# Mutating a minibinder against bacterial orotate phosphoribosyltransferase

The starting design is a helical, 67-residue minibinder that lays its first helix across bacterial orotate phosphoribosyltransferase, with its second helix contacting the edge of the site.

Target sequence: MRCLNCRCFSIKTFCKSCKKILSEHTLSKREFNGFKVYSFYKYSDIKNLIHSKHHLHGVFIYKNLAKLSFTKFAKTFKFNQKILAIPLDDNIKSDYSHTAILAKALNSSEIKPIYNALRANSYVKYSGKSLKFRLKNKRDFKIFKKINKPVILVDDLITTGSTMKEAFKVCQKAGINVLFGLTLADAKE

Starting design: NSDDEDDELLRQIAFILDIFSDSAEQMASFVSKVLPEVGAKTKIGKKVLKEYKKALKEYKKKQKKKQ

In silico complex, binder last:
Amino acid sequence: MRCLNCRCFSIKTFCKSCKKILSEHTLSKREFNGFKVYSFYKYSDIKNLIHSKHHLHGVFIYKNLAKLSFTKFAKTFKFNQKILAIPLDDNIKSDYSHTAILAKALNSSEIKPIYNALRANSYVKYSGKSLKFRLKNKRDFKIFKKINKPVILVDDLITTGSTMKEAFKVCQKAGINVLFGLTLADAKE
Amino acid sequence: NSDDEDDELLRQIAFILDIFSDSAEQMASFVSKVLPEVGAKTKIGKKVLKEYKKALKEYKKKQKKKQ
Repeated sequence: MRCLNCRCFSIKTFCKSCKKILSEHTLSKREFNGFKVYSFYKYSDIKNLIHSKHHLHGVFIYKNLAKLSFTKFAKTFKFNQKILAIPLDDNIKSDYSHTAILAKALNSSEIKPIYNALRANSYVKYSGKSLKFRLKNKRDFKIFKKINKPVILVDDLITTGSTMKEAFKVCQKAGINVLFGLTLADAKE
Repeated sequence: NSDDEDDELLRQIAFILDIFSDSAEQMASFVSKVLPEVGAKTKIGKKVLKEYKKALKEYKKKQKKKQ
């Protein structure tokens, strides 16, 4: 078996050296008028690892990265009540939801993942040539479950922050207490 | 290596203290739950208290700047 990061021969999915490097998180923060989003990795540092073209490898890579990041965070995190981890879902993709994998990794005595609770309508029926542009620039998040506990919003990547800001606004209008956002990577610059 | 694991734990604690940085009550509540797990008199427990004091000092600075 080969290390997923450096490709050396390894019994483990990440060799000892790569596991150490991937456990030294960059930990970055974005702030949006009363809403903070935290990220474990700089996207440029892990992009080659998560650019696996095969669906099975992509799921496996995300699970193992989440184990080194989201799971370790959940073991340390304490709050005065149980909180929910809500992945930002969409229905454009036909493969496994990466955000659900990350939210599942937060499962602990303190944090419960809740799936299919917050979904973007990424399909907008357009006539004309701008479909690609409009799909990228429009998120109509809707809440599909009753939420009466504080929430962590989970996504795989933050770029401009527009996706997280839209999800936050929808939650805020619904009276949901959003504590912070949490992503695997930050792609700023 | 236990030193590397302690360093990672301290980074996670500092991270969580930043998440709670706008509430002295939340920071105190978090530390009160972590210290029993690590032991307040241990090397790591003393470092956790040091991180808490730093975070609280920054909180107090932010409160003064609001006025």

Binder Phe15, Ile16, Ile19 and Phe20 cover an aromatic patch that includes target Tyr38, Phe73, Phe77, Phe79 and Phe180. Around it, acidic binder residues pair with the target's lysines. All structures and binding effects described here are inferred by computation, not measured. Each mutant is made from, and compared with, the best design so far, called the working design.

## 1. L9F/Q26H

What does L9F/Q26H do, given that binder Leu9 rests on target Thr76 and binder Gln26 grazes target Phe79?

Predicted binding is essentially unchanged, so the starting design stays. Binder Phe9 and Ile13 lie against target Thr76, and the new histidine settles on target Phe79. These contacts seem to add little overall.

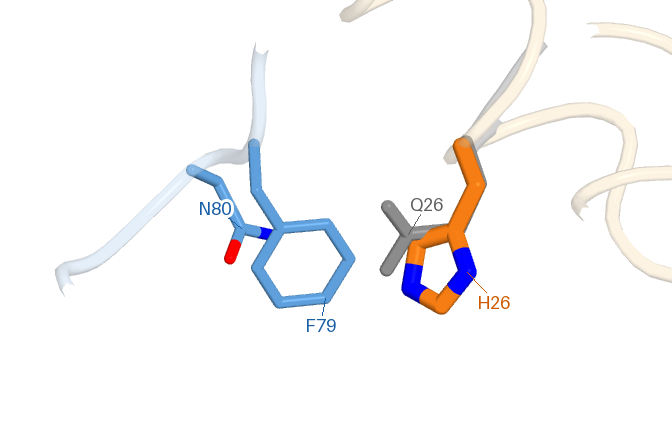
Q26H beside target Phe79 and Asn80, with the old side chain gray, the new one orange and target residues blue. In every panel, a dashed line is a polar contact in that particular model; only those that persist from model to model count as bonds in the text.

## 2. E8D/F15L

Binder Glu8 forms a salt bridge with target Lys72, while binder Phe15 touches target Leu27, Tyr38, Phe40 and Phe73. What happens when E8D/F15L shrinks both?

Predicted binding is improved, and this becomes the working design. The aspartate keeps the salt bridge, and the leucine holds target Tyr38 and Phe73. Binder Gln12 gains packing against target Lys72 and Phe73, as does binder Asp18 against target Tyr38. Smaller side chains may let the helix sit closer, though neither mutation can be credited alone.

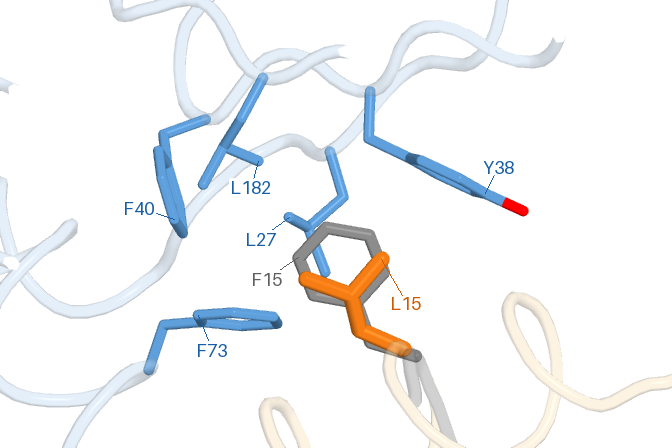
F15L among target Leu27, Tyr38, Phe40 and Phe73.

## 3. D8Y/L15Y

How does D8Y/L15Y fare, replacing the aspartate paired with target Lys72 and the leucine on target Tyr38 and Phe73?

It is predicted to bind far worse. Binder Tyr8 hydrogen-bonds to target His25, and binder Tyr15 to the backbone of target Ser28 and Ser39. However, the salt bridge disappears, along with some packing by binder Gln12 and Asp18. The new bonds probably cannot repay those losses.

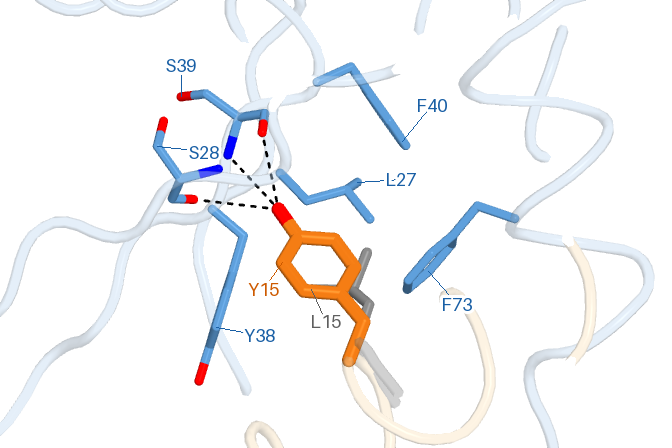
L15Y near target Leu27, Ser28, Tyr38, Ser39 and Phe73.

## 4. R11Y/L15V

Binder Arg11 hydrogen-bonds to the backbone of target Ser23 and leans on target Glu24, while binder Leu15 meets the aromatic patch. What follows from R11Y/L15V?

The pair is expected to reduce affinity sharply. The mutant cannot be placed reliably on the target, so contacts offer no explanation. Valine's shorter reach and lower helix propensity could matter, as could losing the arginine.

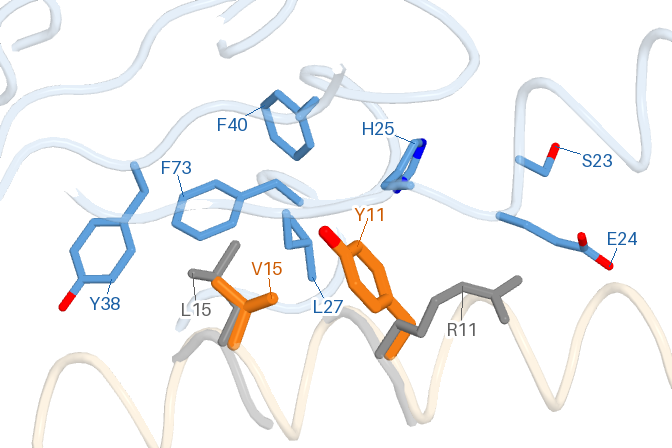
R11Y/L15V laid onto the working design's pose, near target Ser23, Glu24, Tyr38 and Phe73.

## 5. I16H/F30A

What is the effect of I16H/F30A, where binder Ile16 contacts target Phe73, Thr76 and Phe77, and binder Phe30 covers target Thr76 and Lys78?

It is predicted to be strongly deleterious. The histidine bonds to the backbone of target Thr76 but leaves target Phe73, and the alanine makes no lasting contact. Binder Leu9 and Gln12 also lose target Thr76, and binder Asp22 loses its salt bridge. Reduced nonpolar coverage is a likely cause.

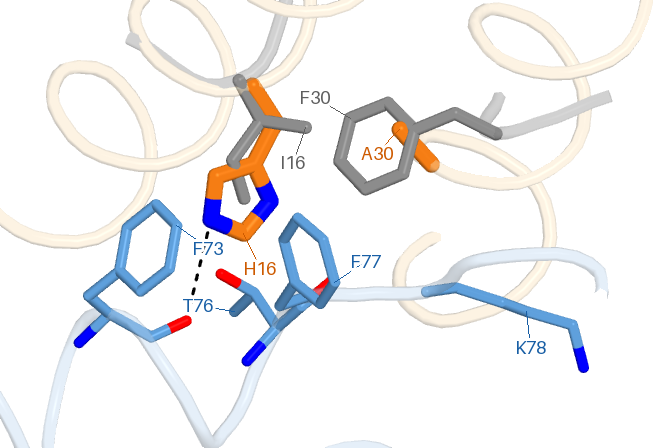
I16H/F30A with target Phe73, Thr76, Phe77 and Lys78.

## 6. L9I/E37K

Binder Leu9 sits on target Thr76, and binder Glu37 pairs with target Lys78. Does L9I/E37K, which includes a charge reversal, make a difference?

Predicted binding is about the same, and neither mutation is kept. The isoleucine only brushes target Thr76, and the new lysine lies near the like charge of target Lys78. Perhaps the lost salt bridge is worth little, as is common for pairs exposed to water.

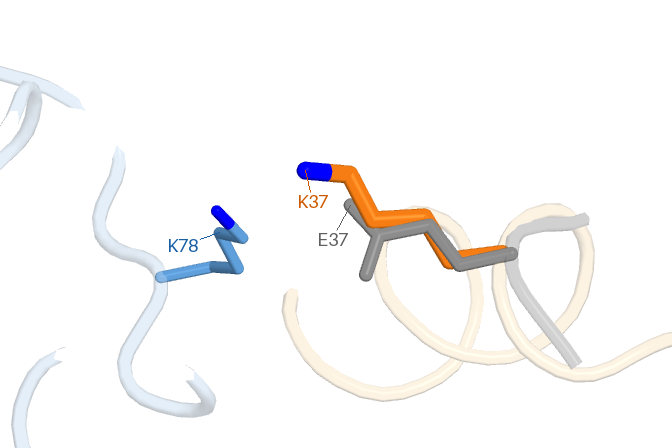
E37K next to target Lys78.

## 7. I19L/F20D

What comes of I19L/F20D, when binder Ile19 nestles against target Tyr38, Phe73 and Phe180, and binder Phe20 against target Phe77 and Phe79?

Predicted binding is greatly reduced. No dependable bound arrangement emerges, so the reason is uncertain. Placing a carboxylate against phenylalanines is probably costly, and leucine's different branching may contribute.

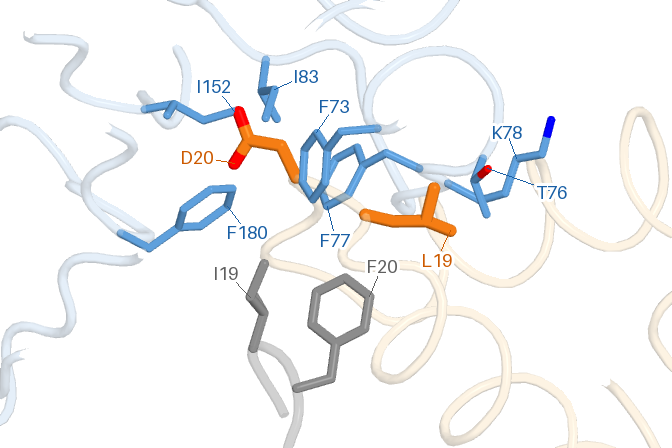
I19L/F20D superimposed on the working design's pose, near target Phe73, Phe77 and Phe180.

## 8. D8E/Q12K

Binder Asp8 pairs with target Lys72, while binder Gln12 hydrogen-bonds to target His25 and touches target Lys72, Phe73 and Thr76. How does D8E/Q12K compare?

This mutant is predicted to bind much worse. Its position on the target is too uncertain for contacts to be read. One possibility is that the new lysine is repelled by target Lys72.

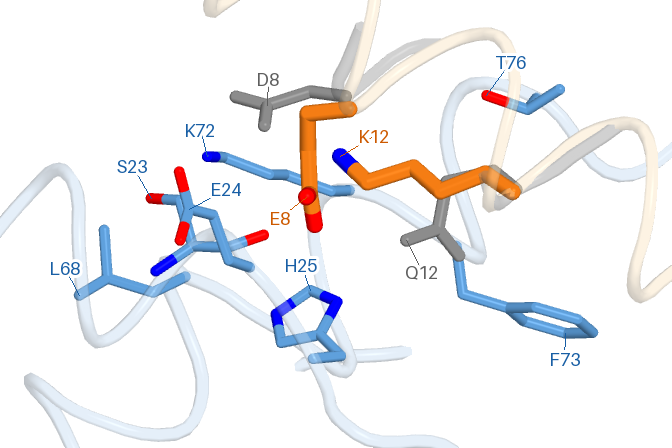
D8E/Q12K overlaid on the working design's pose, beside target His25, Lys72, Phe73 and Thr76.

## 9. D4E/D18Y

Binder Asp4 hardly reaches target Lys20, whereas binder Asp18 forms a salt bridge with target Lys29 and a hydrogen bond with target Tyr38. What does D4E/D18Y bring?

A large reduction in affinity is expected. The glutamate finds no steady partner, and the tyrosine lies on target Leu27 and Tyr38 without the aspartate's polar bonds. The binder shifts, losing contacts through its Gln12, Leu15 and Ser21, which suggests those bonds help position the helix.

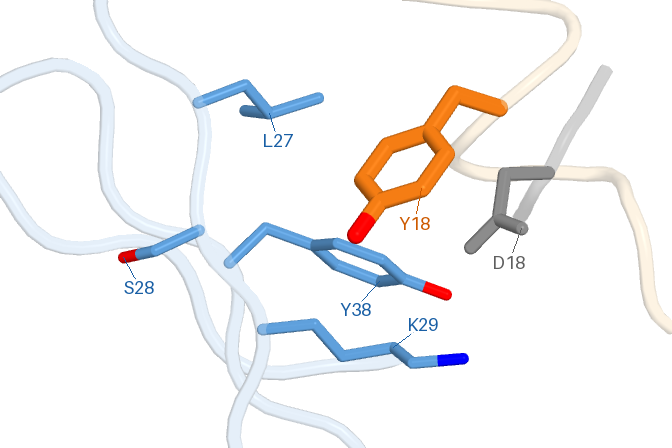
D18Y with target Leu27, Ser28, Lys29 and Tyr38.

## 10. Q12N/I13V

What if Q12N/I13V shortens both the glutamine bonded to target His25 and the isoleucine that skims target Thr76?

The pair is predicted to be beneficial and joins E8D/F15L in the working design. Binder Asn12 now hydrogen-bonds to the backbone of target Lys72 instead, staying against target Phe73 and Thr76, while binder Val13 remains marginal. A shorter polar side chain may cost less to hold still, but the two effects are not separated.

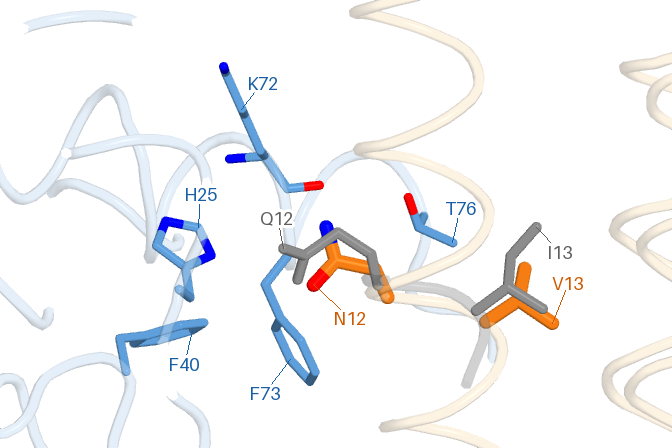
Q12N/I13V among target His25, Lys72, Phe73 and Thr76.

## 11. F20H/V34A

Binder Phe20 lies against target Phe77 and Phe79, and binder Val34 lightly touches target Thr76 and Lys78. Where does F20H/V34A lead?

Predicted binding is reduced. The histidine keeps target Phe79 but loses Phe77, and the alanine has no stable contact. A smaller, more polar ring probably covers this oily surface less well, though trimming the valine may also count.

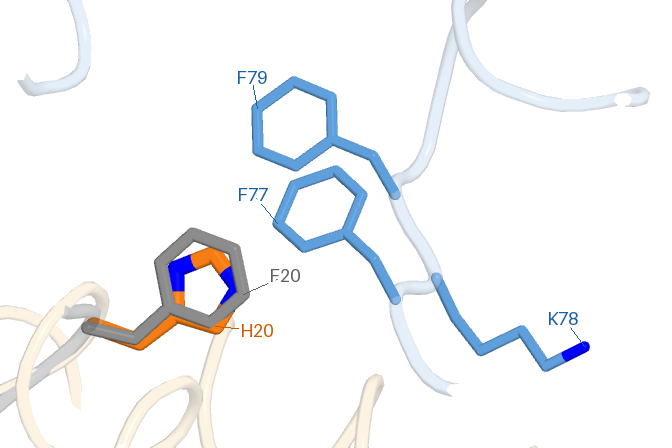
F20H beside target Phe77, Lys78 and Phe79.

## 12. D8G/L9V

How does the design respond to D8G/L9V, which replaces the aspartate paired with target Lys72 and the leucine on target Thr76?

The change is predicted to be roughly neutral and is not carried forward. The salt bridge vanishes, and the valine scarcely reaches target Thr76. Neither original contact appears essential.

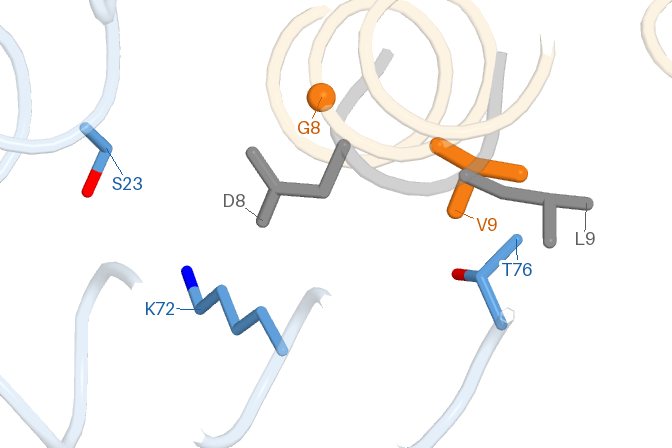
D8G/L9V near target Ser23, Lys72 and Thr76.

## 13. L9V/I19F

Binder Leu9 contacts target Thr76, and binder Ile19 fits among target Tyr38, Phe73 and Phe180. What results from L9V/I19F?

The mutant is predicted to bind worse. The valine again only grazes target Thr76, and the phenylalanine trades target Phe73 for Leu179. Binder Asp18 loses a backbone bond to target Tyr38, binder Phe20 leaves target Phe77, and binder Asp22 parts from target Lys36. The larger ring may be displacing its neighbours.

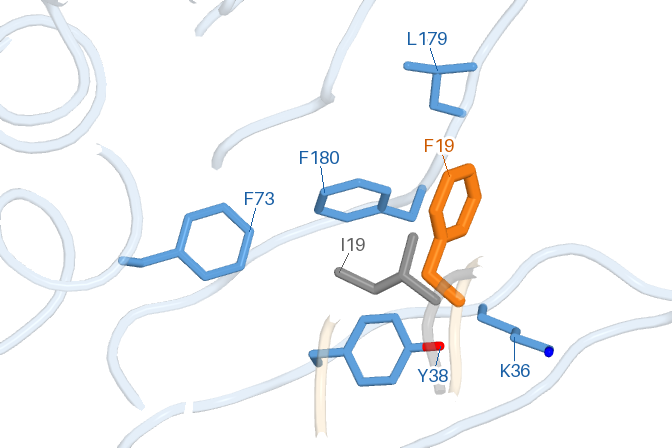
I19F among target Lys36, Tyr38, Phe73, Leu179 and Phe180.

## 14. I16S/K33F

Binder Ile16 covers target Phe73, Thr76 and Phe77, while binder Lys33 rests on target Lys78 and bonds to the backbone of target Phe79. How does I16S/K33F perform?

It is expected to reduce affinity. The serine makes only glancing contact, and the phenylalanine keeps target Lys78 but lacks the hydrogen bond. Binder Ile19 picks up target Phe77, apparently too little to compensate.

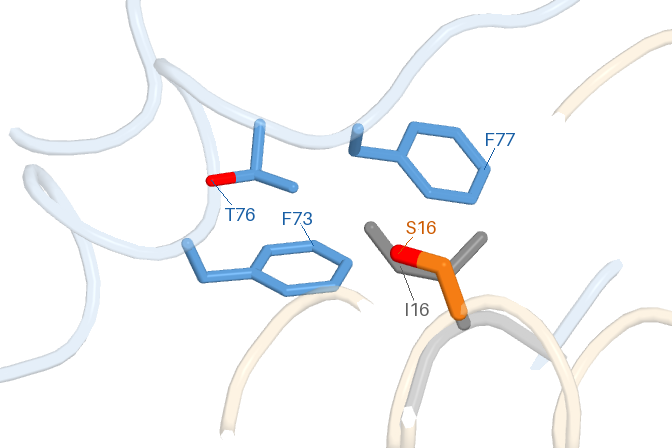
I16S facing target Phe73, Thr76 and Phe77.

## 15. V13W/Q26I

What does V13W/Q26I do at two binder positions that merely brush target Thr76 and Phe79, respectively?

It is predicted to be highly deleterious. No trustworthy placement is found, leaving the cause unresolved. Tryptophan may be too bulky here, or either mutation may disturb the binder's own helices.

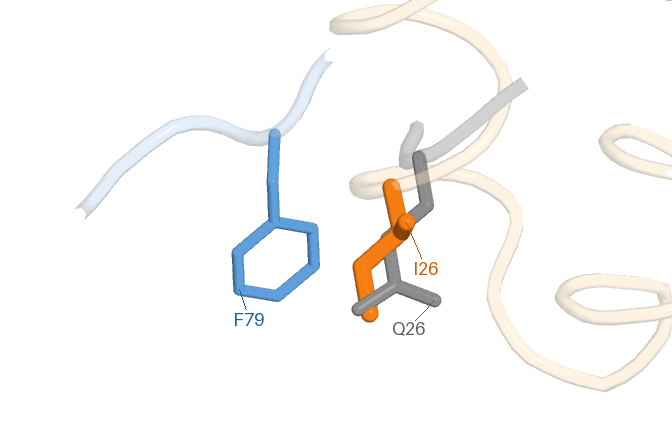
Q26I beside target Phe79.

## 16. D8E/L9G

With binder Asp8 paired to target Lys72 and binder Leu9 on target Thr76, what happens under D8E/L9G?

Predicted binding is reduced. The glutamate keeps the salt bridge and adds a hydrogen bond to target Ser23, but the glycine hardly meets target Thr76, and binder Asp18 loses its backbone bond to target Tyr38. Glycine may loosen the helix here, although the one in D8G/L9V is tolerated.

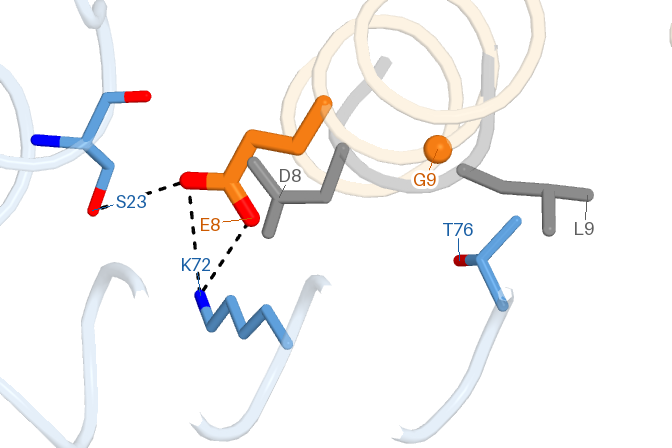
D8E/L9G with target Ser23, Lys72 and Thr76.

## The final design and what the target wants

The best design carries E8D/Q12N/I13V/F15L. It is predicted to bind far better than the start, with a confidently modelled interface.

Final design: NSDDEDDDLLRNVALILDIFSDSAEQMASFVSKVLPEVGAKTKIGKKVLKEYKKALKEYKKKQKKKQ

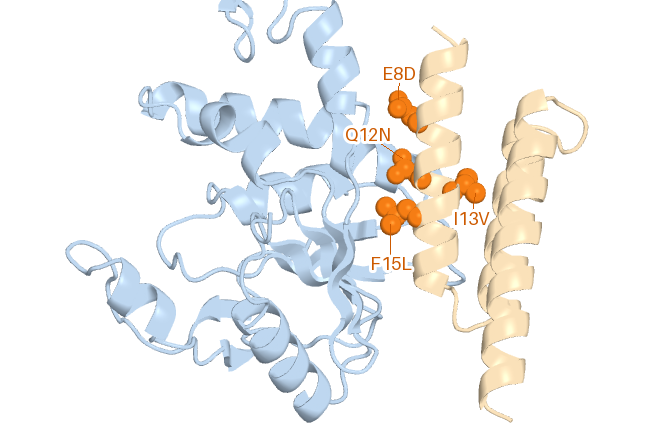
The final complex, with the target pale blue, the binder pale orange and the E8D/Q12N/I13V/F15L side chains as orange spheres.

The predictions favor a closely fitted nonpolar core of binder Leu15, Ile16, Ile19 and Phe20 over the target's aromatic patch, flanked by binder Phe30. Around it they favor polar side chains with specific partners: binder Asp18 with target Lys29 and Tyr38, binder Ser21 and Asp22 with target Lys36, and binder Arg11, Asn12 and Lys33 with the target's backbone. Binder positions 8, 9 and 37 appear more forgiving, though not of every combination.

Because mutations come in pairs, advice on single positions is tentative. The predictions favor compact side chains at binder positions 12, 13 and 15. They disfavor mutants with polar residues at 16 or 20, lysine at 12, valine at 15, glycine at 9, or large rings at 13, 15, 18 or 19.